Target, a DUF4390 domain-containing protein: MLALFMQLTLFAPAARAASEGIQIRSAELKLVDEVYQLNAQLTITLGATLEEAVKKGIALNFITEFEFQRRRWYWFNEEIAKVTRNTRLTYNPLLRQYLLAAGSQQLSFDTLDDALAALGEISAWPVLDRRLLYRRYSYVASLSMRMDVSQLPKPLQINAISSRKWDLESAPFVWSMSP

Starting minibinder: MYLEVTVDGEKTERAKIENNKARVEIEYDGVTIVVNLKLMPDYASLEVKLIDDGEVVDFRYLAGVPENVEATVKFFYPKNGVEVTVKMEDSESN

All structures and effects on binding below are computed predictions, plausible but never measured.

## Round 1

Q: Does p.Val65Asp leave the binder's predicted affinity intact?

A: No, predicted affinity actually rises sharply. Val65, on binder strand 6, rests against target Pro126, whereas aspartate forms a salt bridge with target Arg85. Binder Glu67 also gains a hydrogen bond to target Ser104. Pairing opposite charges probably explains the gain, and this variant becomes the parent sequence.

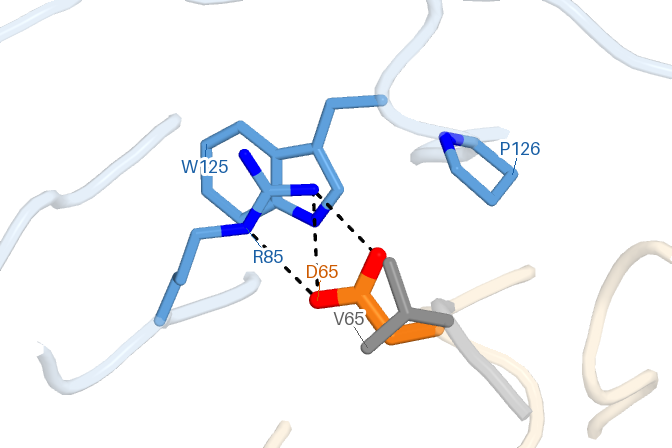
The p.Val65Asp site near target Arg85, Trp125 and Pro126, with the old side chain gray, the new one orange and target residues blue. Here and below, any dashes link polar atoms that lie close in one sampled model; some don't hold up in repeat predictions, and the text doesn't count them.

## Round 2

Q: What would you expect if p.Glu67Asp + p.Asn68Ser were applied to the parent sequence?

A: Expect stronger binding. In a binder loop, Asp67 keeps glutamate's hydrogen bond to target Ser104, adds one to its backbone and nestles against it. Binder residue 68, on strand 7, only grazes target Gly103 either way. The shorter acid may fit better, though neither replacement can be credited alone. Both carry forward.

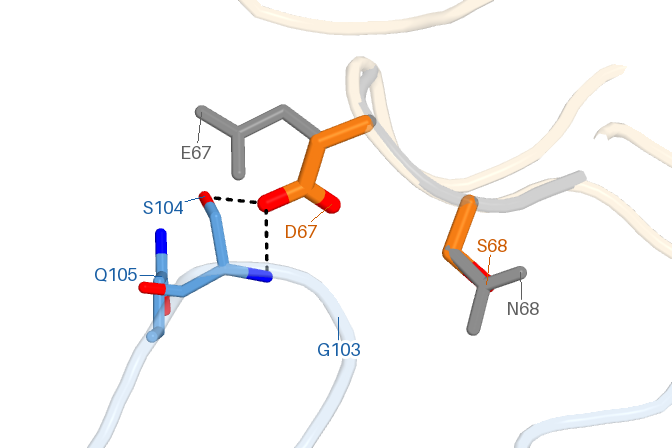
The p.Glu67Asp + p.Asn68Ser sites with target Gly103, Ser104 and Gln105.

## Round 3

Q: Is p.Phe59Glu harmful or helpful to the modelled complex?

A: Helpful. On binder strand 6, Phe59 lies against target Tyr134, which glutamate hardly reaches. Elsewhere, binder Glu47 gains a salt bridge to target Arg131. The reduced local contact does not itself explain the improvement. Glu59 joins the parent sequence.

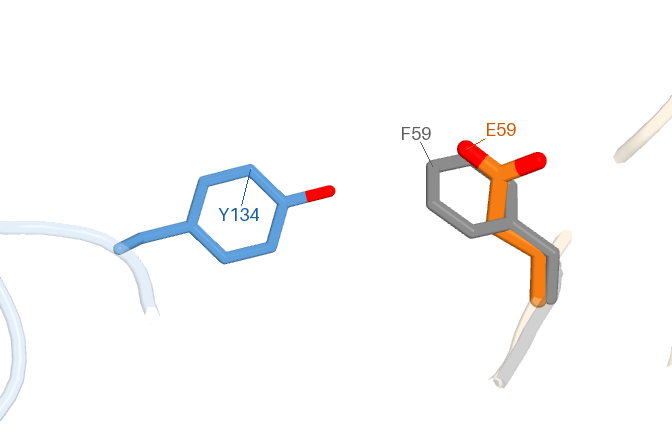
The p.Phe59Glu site beside target Tyr134.

## Round 4

Q: Does the p.Leu62Phe variant lose predicted affinity?

A: Yes, a great deal. Leu62, on binder strand 6, sits against target Ala81. Phenylalanine gives up that contact and merely brushes target Val127, Leu128 and Asp129. Binder Tyr61 loses its backbone hydrogen bond to target Asp129 and its contact with Leu132, and the binder's Glu47 bridge disappears. The ring seems too bulky here. The parent sequence stays.

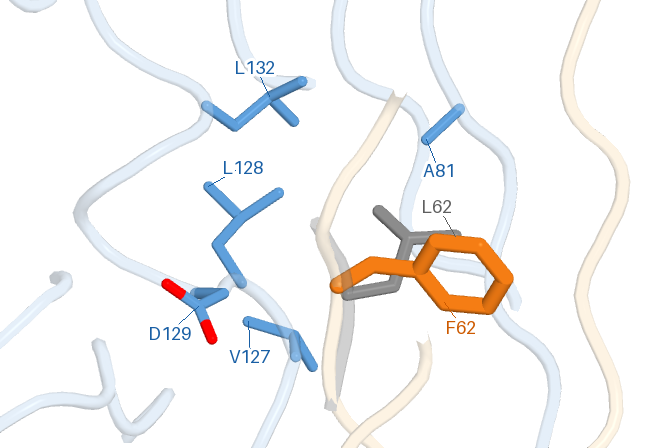
The p.Leu62Phe site with target Ala81, Val127, Leu128, Asp129 and Leu132.

## Round 5

Q: Is p.Lys74Arg predicted to make a poorer binder than the parent sequence?

A: No, a roughly equivalent one. Lys74, on binder strand 7, forms a salt bridge with target Glu79 and a backbone hydrogen bond with Ile80. Arginine scarcely contacts either, so perhaps retaining the positive charge is enough. Lys74 is kept.

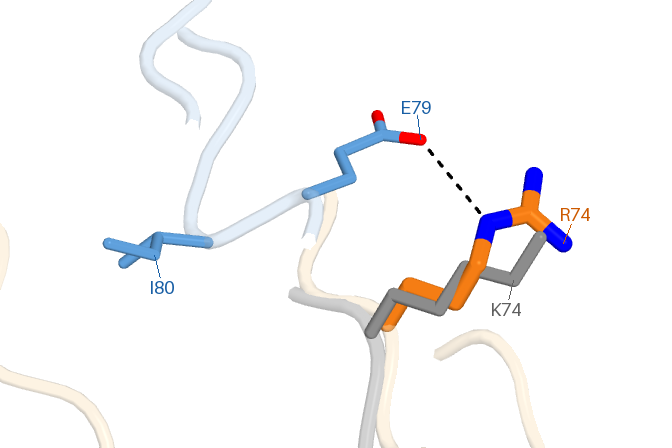
The p.Lys74Arg site with target Glu79 and Ile80.

## Round 6

Q: Does p.Asp65Glu leave computed affinity intact?

A: Yes, it is about the same. Glutamate preserves the salt bridge to target Arg85 and adds contact with target Trp125, without evident benefit. Charge appears to matter more than length here. Asp65 remains.

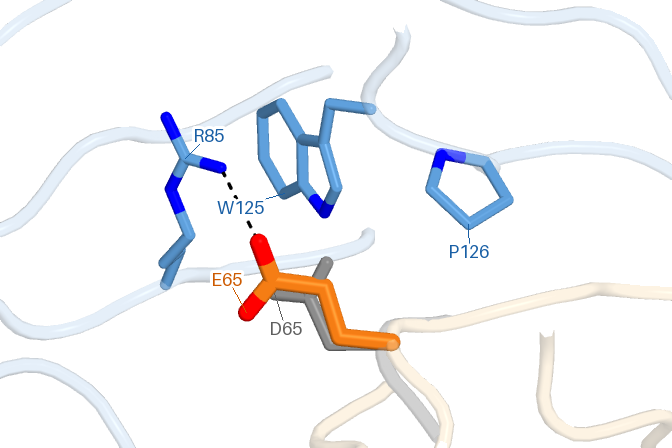
The p.Asp65Glu site with target Arg85, Trp125 and Pro126.

## Round 7

Q: What would you expect from p.Tyr61Pro + p.Phe76Lys?

A: Expect roughly unchanged binding. On binder strand 6, Pro61 still touches target Asp129, Arg131 and Leu132, but proline has no amide hydrogen and the backbone bond to Asp129 is lost. In a binder loop, Lys76 keeps contact with target Glu78, loses Glu79 and approaches the like charges of target Arg70 and Arg72.

Binder Leu62 and Ala63 also lose contacts, while binder Asp65 gains a hydrogen bond to target Trp125 and binder Val73 meets target Ala81. These gains may offset the losses. Neither replacement is kept.

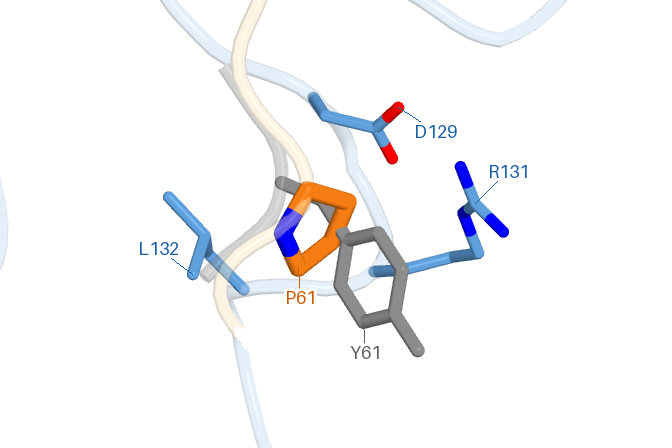
The p.Tyr61Pro site with target Asp129, Arg131 and Leu132.

## Round 8

Q: Is p.Asp67Tyr + p.Glu70Thr harmful or helpful to the predicted complex?

A: Neither; it is roughly neutral. Binder Tyr67 trades the hydrogen bonds with target Ser104 for packing against Ala102 and Gln105, which may compensate. On binder strand 7, Thr70 retains the backbone bond to target Thr84 but loses glutamate's hydrogen bond to Asn86. The parent sequence is unchanged.

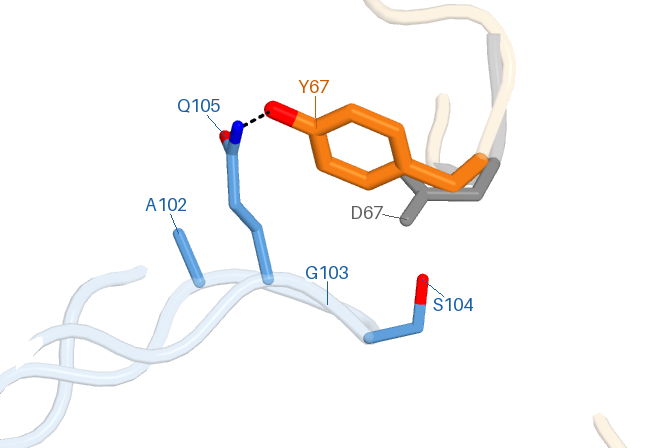
The p.Asp67Tyr site with target Ala102, Gly103, Ser104 and Gln105.

## Round 9

Q: Does the p.Tyr43Pro variant lose modelled affinity?

A: Yes, severely. Tyr43, on binder strand 5, leans on target Val35 and Pro126. With proline, the binder cannot be placed reliably, so its new contacts are unknown. Losing the ring, distorting the strand or both could be responsible. Tyr43 stays.

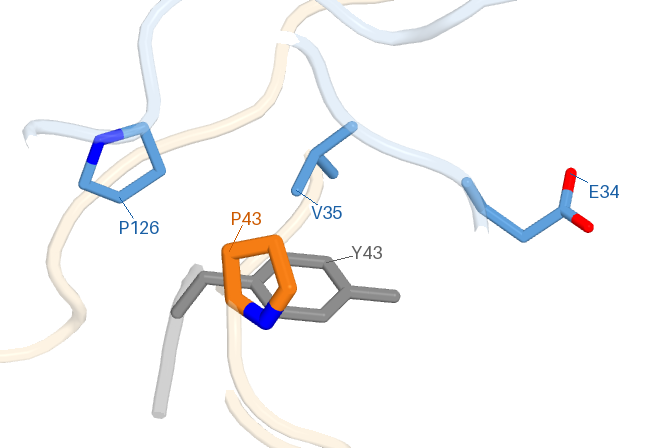
The p.Tyr43Pro variant laid onto the parent sequence's pose, near target Glu34, Val35 and Pro126.

## Round 10

Q: Is the p.Ala63Val variant expected to bind more poorly than the parent sequence?

A: Yes, it is predicted to be poorer. Ala63, on binder strand 6, fits against target Pro126, Val127 and Leu128. Valine also reaches target Val35 but loses the backbone bond to Val127. Although binder Asp65 gains a hydrogen bond to target Trp125, the binder loses Tyr61's backbone bond, Glu47's bridge and Arg60's packing against target Ile80. The branched side chain probably pries the paired strands apart. Ala63 is retained.

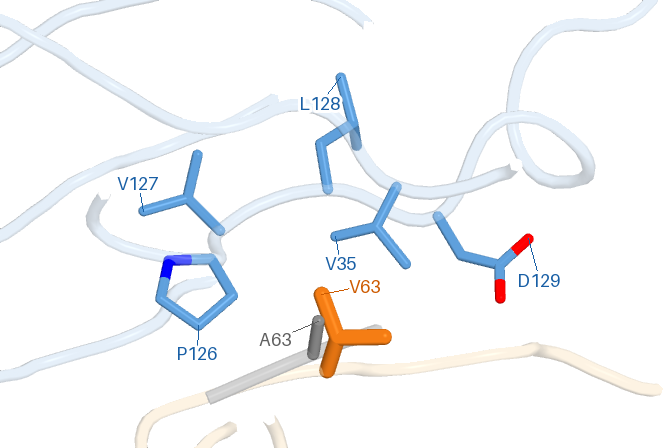
The p.Ala63Val site with target Val35 and Pro126 through Asp129.

## Round 11

Q: Does p.Glu59Val leave predicted affinity intact?

A: Yes, essentially intact. Binder Glu59 only skims target Tyr134, and valine makes no lasting contact. The bridge from binder Glu47 to target Arg131 vanishes without apparent cost. This suggests that round 3's gain comes from removing phenylalanine more than from adding charge. Glu59 stays.

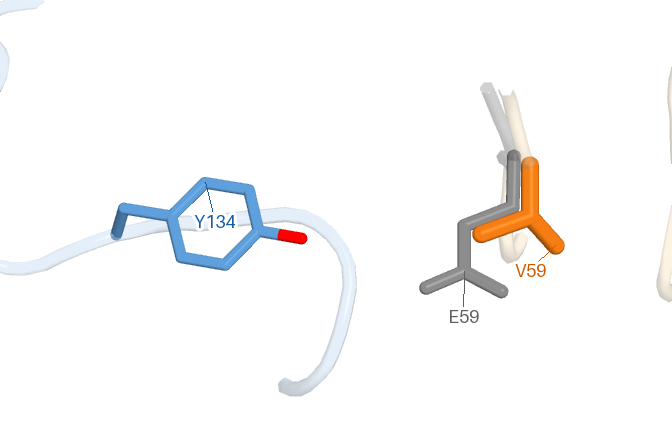
The p.Glu59Val site beside target Tyr134.

## Round 12

Q: What would you expect if the binder carried p.Asp67Val?

A: Expect weaker binding. Valine's side chain cannot reproduce aspartate's hydrogen bonds and hardly meets target Ser104. Binder Lys74 also loses its bridge to target Glu79. Unlike tyrosine in round 8, valine finds no substitute packing, which may explain the difference. Asp67 is kept.

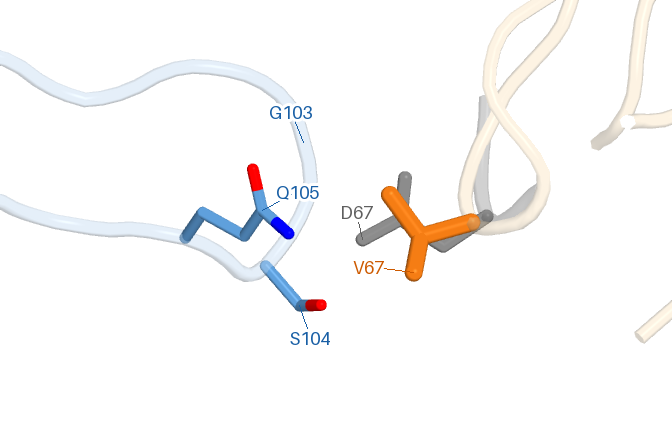
The p.Asp67Val site with target Gly103, Ser104 and Gln105.

## Round 13

Q: Is p.Glu70Asn + p.Lys74Glu harmful or helpful to the modelled complex?

A: Very harmful. In the parent sequence, binder Glu70 bonds to target Thr84 and Asn86, and binder Lys74 to target Glu79 and Ile80. The variant yields no dependable bound arrangement. Repulsion between the new Glu74 and target Glu79 is plausible, but the two replacements' effects cannot be separated. Neither carries forward.

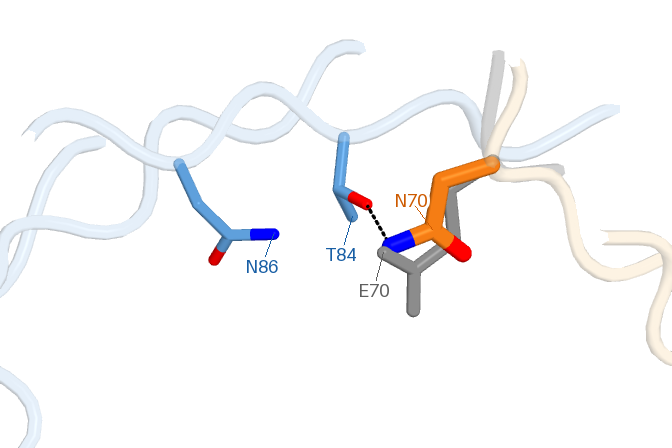
The p.Glu70Asn site with target Thr84 and Asn86.

## Round 14

Q: Does the p.Tyr61Phe variant lose computed affinity?

A: No, it is preserved. Phenylalanine keeps the backbone bond to target Asp129 and the packing against Asp129, Arg131 and Leu132, although binder Arg60 loses its hydrogen bond to target Ile80's backbone. The tyrosine hydroxyl appears dispensable. The parent sequence stands.

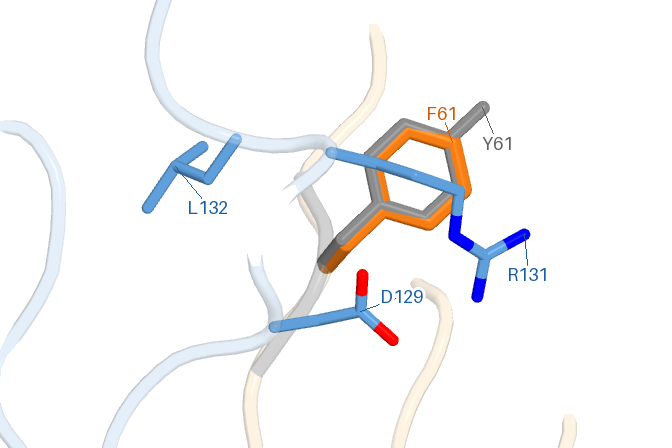
The p.Tyr61Phe site with target Asp129, Arg131 and Leu132.

## Round 15

Q: Is p.Leu62Glu predicted to make a poorer binder than the parent sequence?

A: Yes, a far poorer one. Binder Leu62 covers target Ala81, whereas the glutamate variant has no trustworthy placement on the target. Burying a charge against this nonpolar spot is probably costly. Leu62 remains.

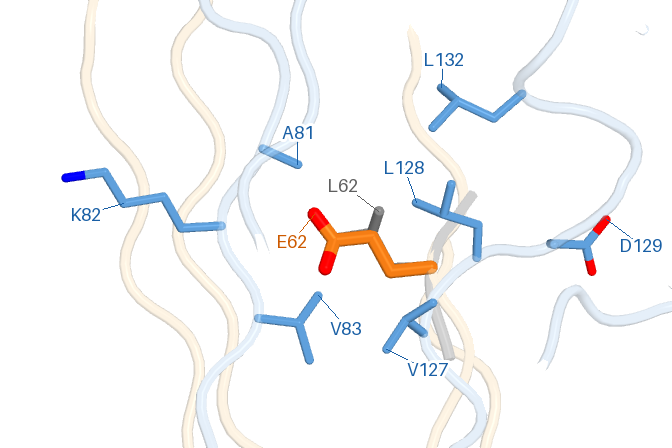
The p.Leu62Glu variant laid onto the parent sequence's pose, with target residues including Ala81, Val83 and Leu128.

## What the predictions favor

The best design overall comes from round 3 and carries p.Phe59Glu + p.Val65Asp + p.Glu67Asp + p.Asn68Ser. It is predicted to bind far better than the starting minibinder.

Final sequence: MYLEVTVDGEKTERAKIENNKARVEIEYDGVTIVVNLKLMPDYASLEVKLIDDGEVVDERYLAGDPDSVEATVKFFYPKNGVEVTVKMEDSESN

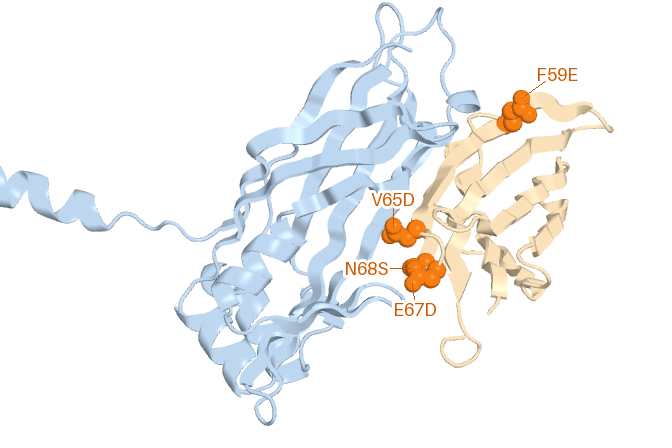
The whole final complex, with the target pale blue, the binder pale orange and side chains that differ from the start as orange spheres.

The predictions favor a binder that pairs backbones with two target strands: binder strand 6 along target Pro126 to Asp129, and binder strand 7 along target Ile80 to Thr84. On the binder, they favor tyrosine at 43, leucine at 62 and a small alanine at 63 for nonpolar packing, while 61 accepts tyrosine or phenylalanine. Around these, they favor either acid at 65 facing target Arg85, a positive side chain at 74 near target Glu79, and aspartate at 67, alongside Ser68, to hydrogen bond with target Ser104.

The predictions disfavor binder proline at 43, phenylalanine at 59, phenylalanine or glutamate at 62, valine at 63, 65 or 67, and Asn70 combined with Glu74.